# Side-chain substitutions in a nanobody against a Hyphomicrobiales toxin

The target is a toxin from Hyphomicrobiales, or possibly one domain of it: MLVNITGDSLSLHGFEWDELKRSVNVQKHGIDFTDAIRVFEDDRAISVRTYSGSDSVRWVTVGLVDGRLVAVIHAQRNDRTRIISARAARNEEHKVYGPP

The starting nanobody, numbered sequentially rather than by an antibody scheme, is: QVQLQESGGGLVQPGGSLRLSCAASGSTLSIYNVGWYRQVPGKERELVATIRRNGRKLFADSARGRFTISRGNAKNTVYLQMNNLKPEDTAVYYCWSLRSGPFPTETWGQGTQVTVSS

Folding the sequences together gives this model.
């Protein structure tokens, strides 16, 4: 996947994560964050706001990655998107996404 | 950034109908999920109906069968048709939009009052 780098800065519409959490996510859910970010390439993906802390908004984006419906939990950090966790979509999230 | 303006609220008798409109400016609604929430004083806003970018509609149980939602292509507007209104539908109705993605953008209108007389 190519990340678009423009001439207006070195900042990408980039992603960040905790590397330990990335490793734990692979162990627990079988999903690497480097693959999970492709959820944003799904034009049908839907983001749902979730409550997290008093000051931070978290989102769940549900979409297809390699034919599998995944849920990616993320938050905005300055000009980056922080990936918090990624897992297979639950029944309720399948309903929100809708049939193929 | 998109700005949203509701209209069409008012006073109506039980069993009556109202059509709410939400006009968007500053961006085209075609790239957003859009819809309606409502709020009774002292309570949290609750979903009424949404129409996603791909046209898929979702309704709260209280609205299903009585309300319809649609998107006007050329008018950059979303509509909520409310039929068979009941006193419990009395609330401020807010237009809502969401652009999904890694940097989601959520916008609310100012609200329009719907009052169903008892």
């Amino acid at each position: 996947m190519l990340v678009n780098i423009t001439g207006d800065s070195l900042s990408l519409h980039g992603f960040e994560w905790d590397e330990l959490k990335r490793s734990v996510n692979v162990q627990k859910h079988g999903i690497d964050f480097t693959d999970a970010i492709r959820v944003f390439e799904d034009d049908r993906a839907i983001s749902v706001r979730t409550y997290s802390g008093s000051d931070s908004v978290r989102w769940v984006t549900v979409g297809l990655v390699d034919g599998r419906l995944v849920a990616v939990i993320h938050a905005q950090r300055n000009d980056r998107t922080r990936i918090i966790s990624a897992r297979a979509a639950r029944n309720e999230e399948h309903k929100v996404y809708g049939p193929p | 950034q998109v700005q949203l303006q509701e209209s069409g609220g008012g006073l109506v008798q039980p069993g009556g109908s109202l059509r709410l409109s939400c006009a968007a400016s500053g961006s085209t609604l075609s790239i957003y999920n859009v819809g309606w929430y409502r709020q009774v004083p002292g309570k949290e806003r609750e979903l009424v109906a949404t129409i996603r970018r791909n046209g898929r509609k979702l309704f709260a149980d209280s609205a299903r069968g009585r309300f319809t939602i649609s998107r006007g292509n050329a008018k950059n507007t979303v509509y909520l048709q409310m039929n068979n209104l009941k006193p419990e539908d009395t609330a401020v109705y807010y237009c809502w939009s969401l652009r999904s993605g890694p940097f989601p953008t959520e916008t609310w209108g100012q609200g329009t009052q719907v009052t169903v007389s008892s």

All structures and binding effects described here are computational predictions, not experimental observations.

## The CDR3 and CDR2 loops

The first mutant changes glycine 101 to serine and phenylalanine 103 to isoleucine in the binder's CDR3, and is predicted to impair binding. In the starting design, the backbone of Gly101 hydrogen-bonds to target Ser47, while Phe103 rests against target His13, Gln76, Asp79 and Arg80. The mutant cannot be placed reliably on the toxin, so its contacts are unknown. Glycine permits backbone geometries that other residues resist, which may matter here, but the two substitutions cannot be separated. Neither is kept.

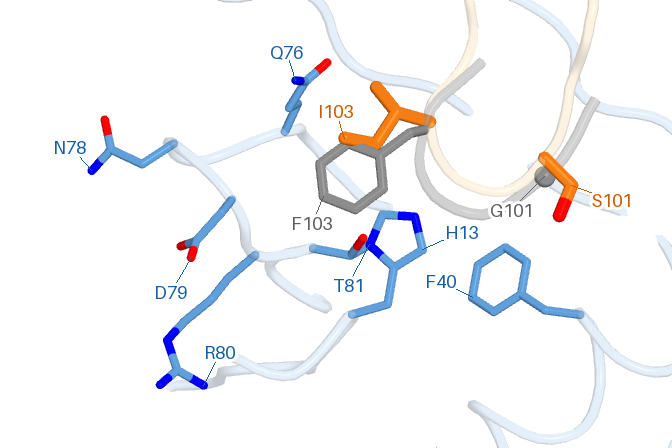
Glycine 101 to serine and phenylalanine 103 to isoleucine, overlaid on the earlier pose near target Phe40, Gln76 and Arg80, with old side chains gray, new ones orange and target residues blue. Each close-up shows one of several predicted models, with close polar atoms joined by dashes; the description keeps to bonds found in a majority of the models.

In CDR2, changing arginine 52 to phenylalanine and arginine 56 to tyrosine is predicted to improve binding greatly. Binder Arg52 lies against target Ile46 and Tyr97 and hydrogen-bonds to the backbone of Val96 and Tyr97. Phe52 gives up those bonds and meets a hydrophobic patch of target Ile46, Val48 and Val96. Binder Arg56 only grazes the toxin, whereas Tyr56 lies along target Glu92, Lys95 and Val96 and hydrogen-bonds to Glu92. New hydrogen bonds also join binder Asn33 to the backbone of target Ser47, and binder Asn54 to that of Lys95 and Val96.

Aromatic rings probably cover this largely nonpolar surface better than flexible, charged arginines, although the share of each substitution is unresolved. Both are carried forward in what is now the best design so far.

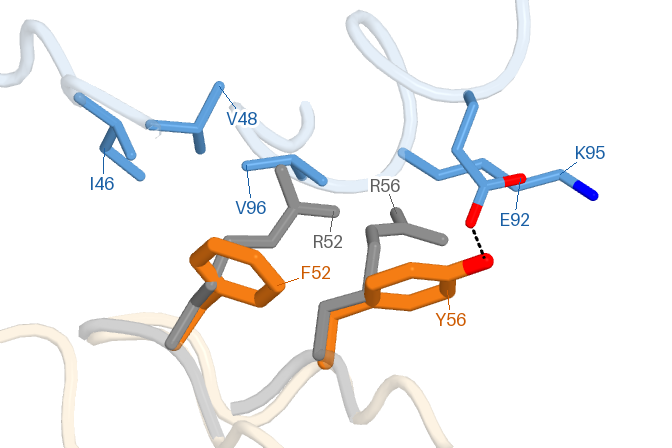
Arginine 52 to phenylalanine and arginine 56 to tyrosine beside target Ile46, Val48, Glu92, Lys95 and Val96, with the old binder overlaid on the new pose.

Changing asparagine 54 to tyrosine in the same loop is predicted to leave binding essentially unchanged. The binder loses the hydrogen bonds from Asn54 to the backbone of target Lys95 and Val96, and the new ring settles against target Arg44 and Ile46. Binder Phe52 meanwhile loses contact with Ile46. The gains and losses appear to cancel, and Asn54 stays.

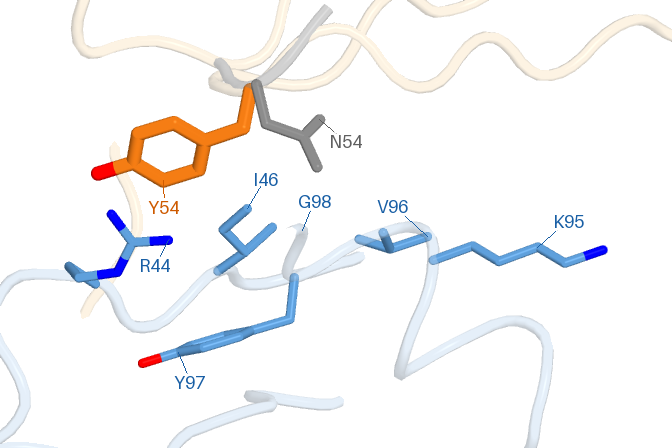
Asparagine 54 to tyrosine, shown with target Arg44, Ile46, Lys95 and Val96.

A large impairment of binding is predicted when CDR3 changes from leucine 98 to asparagine. Binder Leu98 sits against target Ser47 and Trp59. Asn98 instead hydrogen-bonds to the Ser47 backbone, and the nanobody shifts on the toxin. Binder Asn33 and Ser100 lose their own bonds to that backbone, and Ser100 leaves target Ile46. New contacts, including binder Tyr37 with target Arg49 and binder Trp96 with target Trp59, do not compensate. A polar amide seems a poor replacement for a hydrocarbon beside the tryptophan ring, and Leu98 is retained.

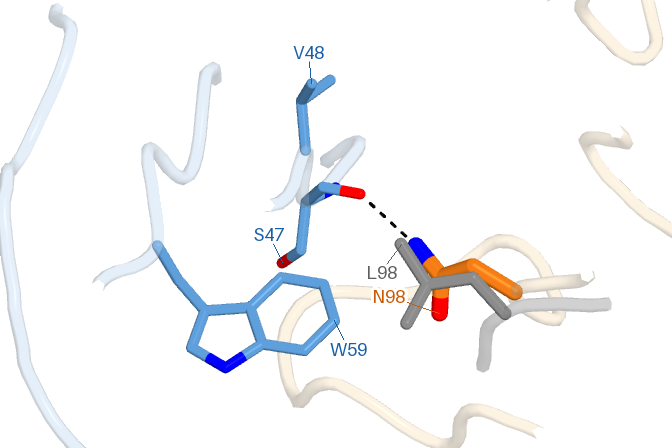
Leucine 98 to asparagine, next to target Ser47, Val48 and Trp59.

The next mutant combines asparagine 54 to phenylalanine with glycine 101 to serine, and it is predicted to impair binding severely. No dependable arrangement of the complex emerges, so the fate of the bonds from binder Asn54 to target Lys95 and Val96, and from binder Gly101 to target Ser47, is unknown. Since tyrosine is tolerated at position 54, and both mutants carrying Ser101 lack a reliable pose, suspicion falls on the serine. It has not been tested alone, however. Both substitutions are discarded.

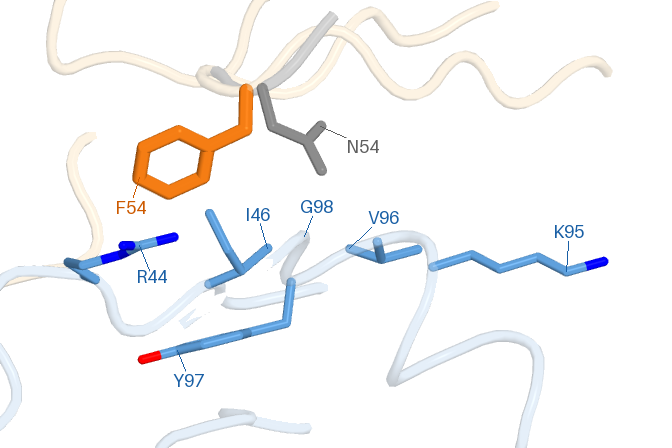
Asparagine 54 to phenylalanine, with target Arg44, Ile46 and Lys95 through Gly98.

## Contacts with target Glu92, Arg49 and Gln76

Substituting tyrosine 56 to valine in CDR2 is predicted to impair binding. Valine still touches target Val96, but loses the tyrosine's packing against Glu92 and Lys95 and its hydrogen bond to Glu92. Binder Asn54 also exchanges its backbone partner Lys95 for Tyr97 on the target. Hydrophobicity alone thus seems insufficient: tyrosine, which is kept, offers both the reach to lie along this helix and a hydroxyl suited to the glutamate.

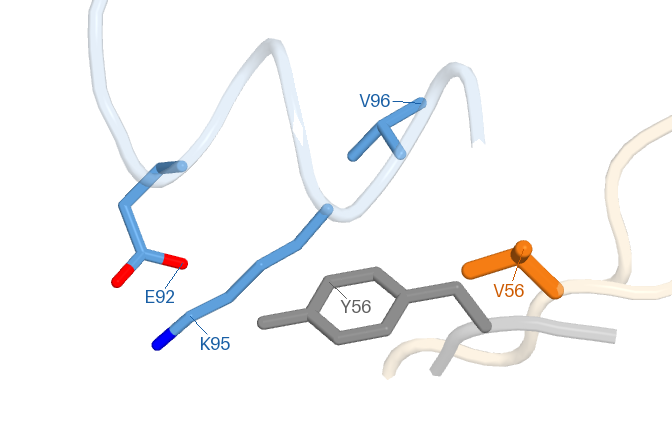
Tyrosine 56 to valine, facing target Glu92, Lys95 and Val96.

The conservative CDR3 substitution of glutamate 106 to aspartate is predicted to impair binding. Both acids form a salt bridge with target Arg49, but only glutamate also leans on target Trp59. Its additional methylene group probably lets one side chain serve both partners, so preserving the charge is not enough. The binder keeps Glu106.

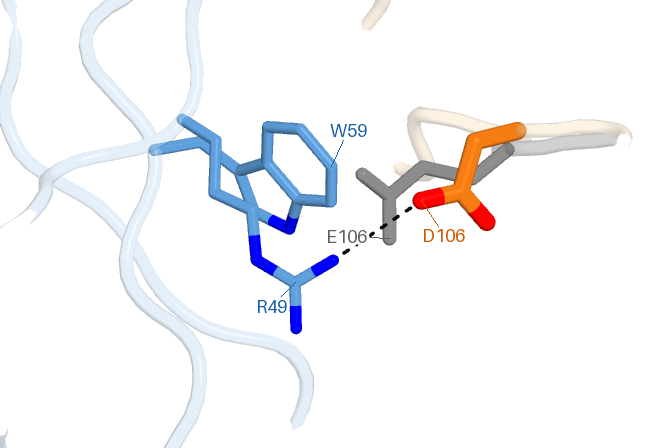
Glutamate 106 to aspartate, with target Arg49 and Trp59.

Changing phenylalanine 103 to asparagine, also in CDR3, is predicted to improve binding. In the best design so far, binder Phe103 contacts target Gln76, Asp79 and Arg80. Asn103 touches only Gln76, but the backbone of neighboring binder Pro102 gains a hydrogen bond to target His74. A small amide may suit these polar surroundings better than a bulky ring and allow the loop to settle more closely. Asn103 is carried forward.

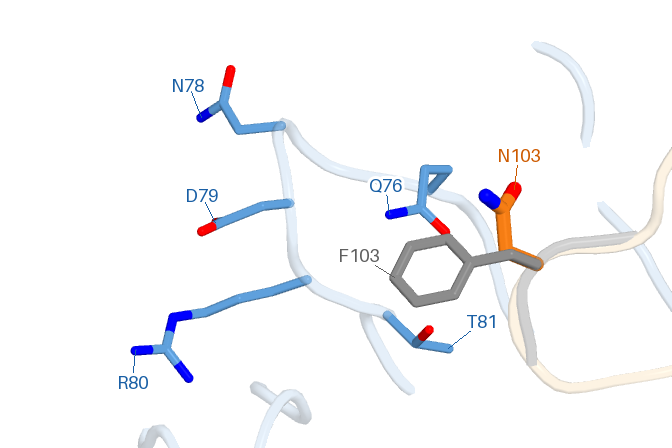
Phenylalanine 103 to asparagine, near target Gln76, Asp79 and Arg80.

## CDR2 around target Ile46 and Val96

With Asn103 in place, asparagine 54 to tyrosine is again predicted to make no appreciable difference to binding. As before, the binder trades hydrogen bonds with the backbone of target Lys95 and Val96 for packing on Arg44 and Ile46, while its Phe52 comes away from Ile46. The two rings may compete for the same isoleucine. The substitution is not adopted.

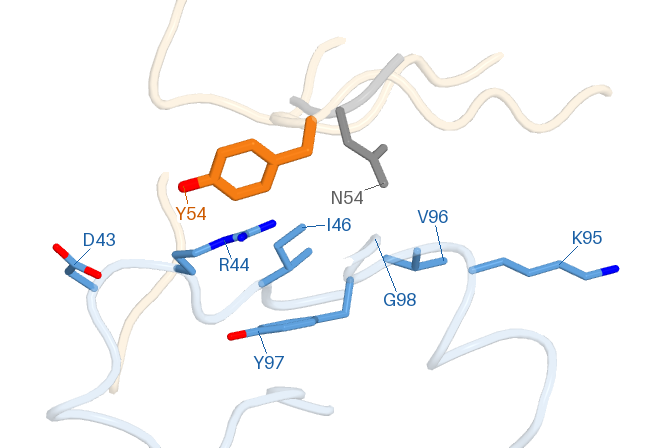
Asparagine 54 to tyrosine, drawn with target Asp43, Arg44, Ile46, Lys95 and Val96.

Binding is predicted to be impaired by changing phenylalanine 52 to leucine. The binder's phenylalanine spans target Ile46, Val48 and Val96, whereas leucine reaches only Ile46. The effect spreads along CDR2: Tyr56 loses both its packing and its hydrogen bond with target Glu92, and Asn54 moves against target Ile46, bonding to the backbone of Tyr97 in place of Lys95. The ring probably both fills the hydrophobic patch and positions the rest of the loop, and Phe52 remains.

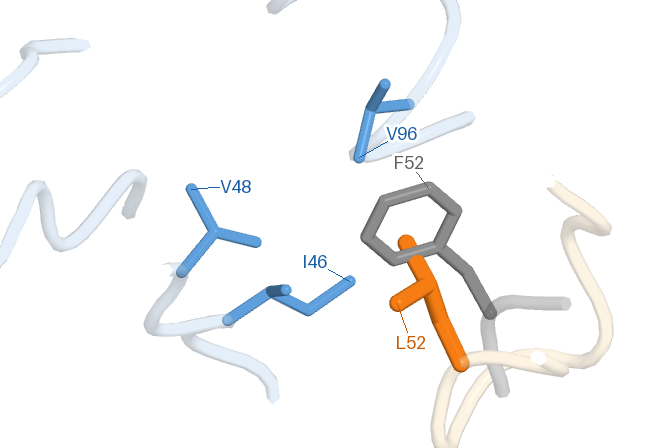
Phenylalanine 52 to leucine, against target Ile46, Val48 and Val96.

## The target strand from Ile46 to Arg49 and its neighbors

In CDR3, changing serine 100 to arginine is predicted to impair binding sharply. Binder Ser100 fits against target Ile46 and Ser47 and hydrogen-bonds to the Ser47 backbone. With arginine, the model finds no trustworthy pose. A long, charged side chain is plausibly too large for so close an approach to the strand, and the serine is kept.

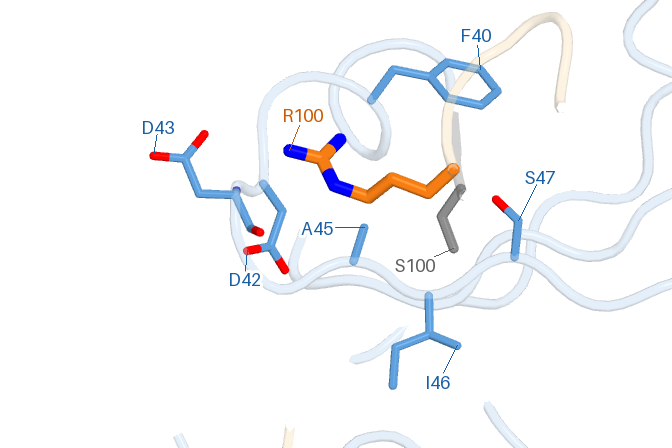
Serine 100 to arginine, shown with target Asp42, Asp43, Ile46 and Ser47.

Changing leucine 98 to isoleucine together with glutamate 106 to proline is predicted to impair binding greatly. Binder Ile98 keeps the contact with target Trp59 but not that with Ser47. Pro106 makes no stable contact, forfeiting the salt bridge to target Arg49 and the packing on Trp59. A new hydrogen bond from binder Ser100 to the backbone of target Ala45 does not offset this. Losing the glutamate probably contributes, given the result with aspartate, but isoleucine may also carry a cost. Neither substitution is retained.

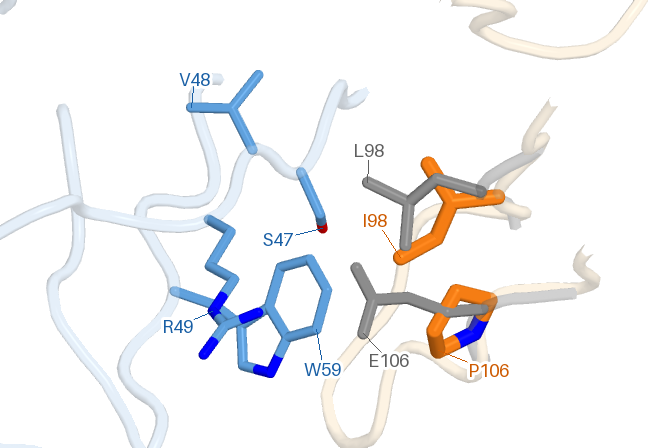
Leucine 98 to isoleucine and glutamate 106 to proline, beside target Ser47, Arg49 and Trp59.

In CDR2, the substitution of asparagine 54 to serine is predicted to improve binding. Binder Asn54 hydrogen-bonds to the backbone of target Lys95 and Val96, and serine keeps only the bond to Val96. The contacts alone do not explain the gain, although a short hydroxyl side chain might make that bond with less strain. Ser54 joins the best design so far.

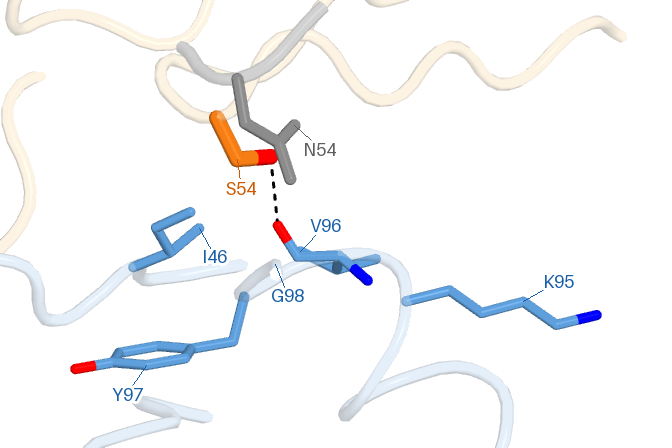
Asparagine 54 to serine, with target Ile46, Lys95, Val96 and Tyr97.

For serine 100 to lysine, the prediction is a large impairment of binding. The binder's lysine abandons target Ile46 and Ser47, instead lying against Asp43 and Ala45 and hydrogen-bonding to the backbone of Asp42. Binder Arg53 loses its bond to the backbone of target Asp43 and comes close to the similarly charged target Arg44. Together with the arginine mutant, this suggests that nearby acidic residues cannot make up for displacing a small side chain from the strand. Ser100 stays.

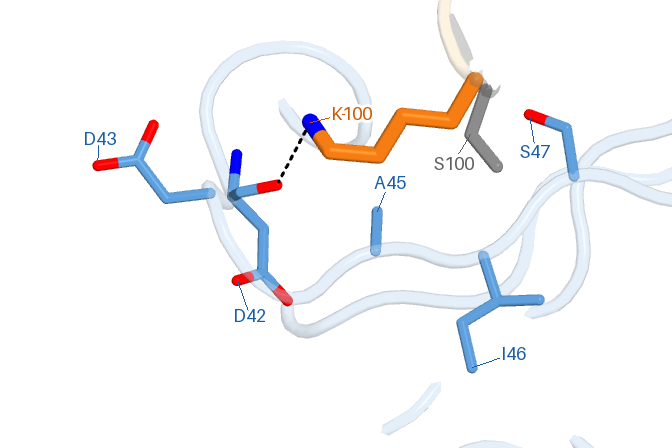
Serine 100 to lysine, near target Asp42, Asp43, Ala45, Ile46 and Ser47.

At the adjacent position, changing glycine 101 to lysine is predicted to impair binding severely. The binder's backbone hydrogen bond to target Ser47 disappears, and the lysine merely brushes target Phe40. Binder Pro102 loses its bond to target His74 and its packing on Thr81, against only added contact between binder Glu106 and target Arg49. This single substitution, consistent with both mutants containing Ser101, suggests that the loop needs the small size or flexibility of glycine, which is retained.

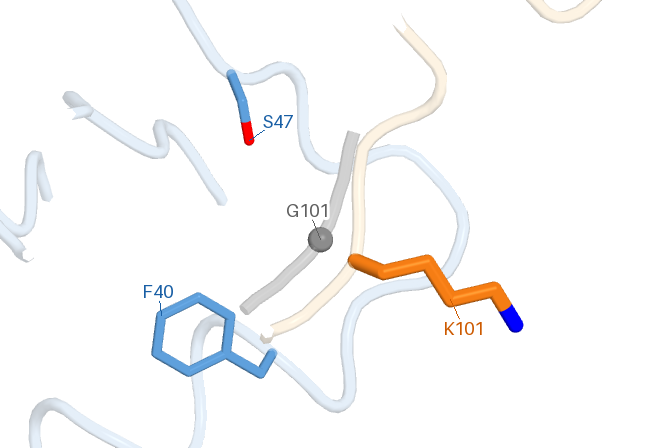
Glycine 101 to lysine, with target Phe40 and Ser47.

Changing proline 104 to valine in CDR3 is predicted to impair binding. Binder Pro104 nestles among target Ser47, Trp59 and His74, whereas valine touches only Trp59. The two residues are similar in size, so the compact ring and its restraint on the backbone are the likely advantages. Pro104 is kept.

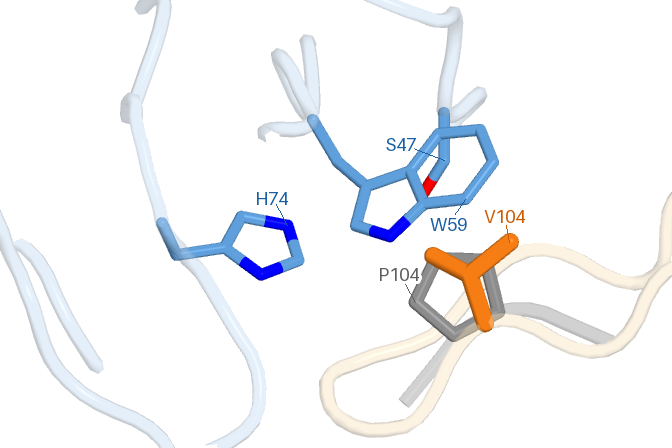
Proline 104 to valine, among target Ser47, Trp59 and His74.

## The interface as a whole

The best design overall carries arginine 52 to phenylalanine, asparagine 54 to serine, arginine 56 to tyrosine and phenylalanine 103 to asparagine. Its interface is modelled with confidence, and it is predicted to bind far better than the starting nanobody.

Its sequence is: QVQLQESGGGLVQPGGSLRLSCAASGSTLSIYNVGWYRQVPGKERELVATIFRSGYKLFADSARGRFTISRGNAKNTVYLQMNNLKPEDTAVYYCWSLRSGPNPTETWGQGTQVTVSS

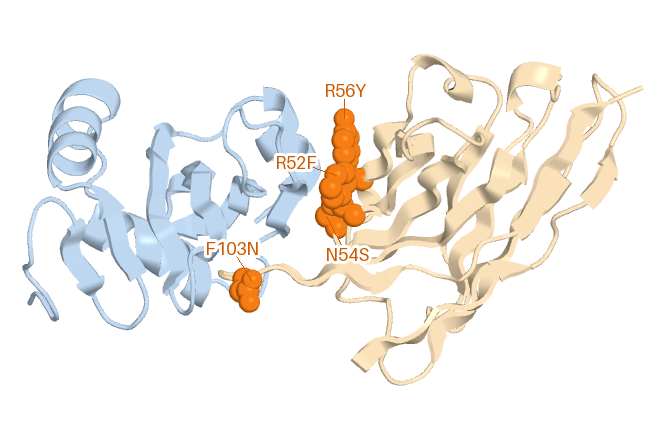
The final complex, with the target pale blue, the binder pale orange and the side chains that differ from the start as orange spheres.

In CDR2, the predictions favor an aromatic ring at position 52 over target Ile46, Val48 and Val96, and tyrosine at 56 to lie along the helix and bond to target Glu92. Smaller aliphatic residues do worse at both. Serine is preferred at binder position 54, bonding to the backbone of target Val96, while tyrosine offers no gain over asparagine.

In CDR3, they favor leucine at 98 and proline at 104 against target Ser47 and Trp59, and glutamate at 106 to engage both target Arg49 and Trp59. Binder Ser100 and Gly101, along with Asn33 of CDR1, hydrogen-bond to target Ser47. Binder Pro102, never varied here, packs against target Phe15, Phe40 and Thr81, and a small polar residue at 103 suits the surface around target Gln76. The predictions argue against long basic side chains at 100, any replacement of Gly101, a polar residue at 98, and shortening or removing the acid at 106.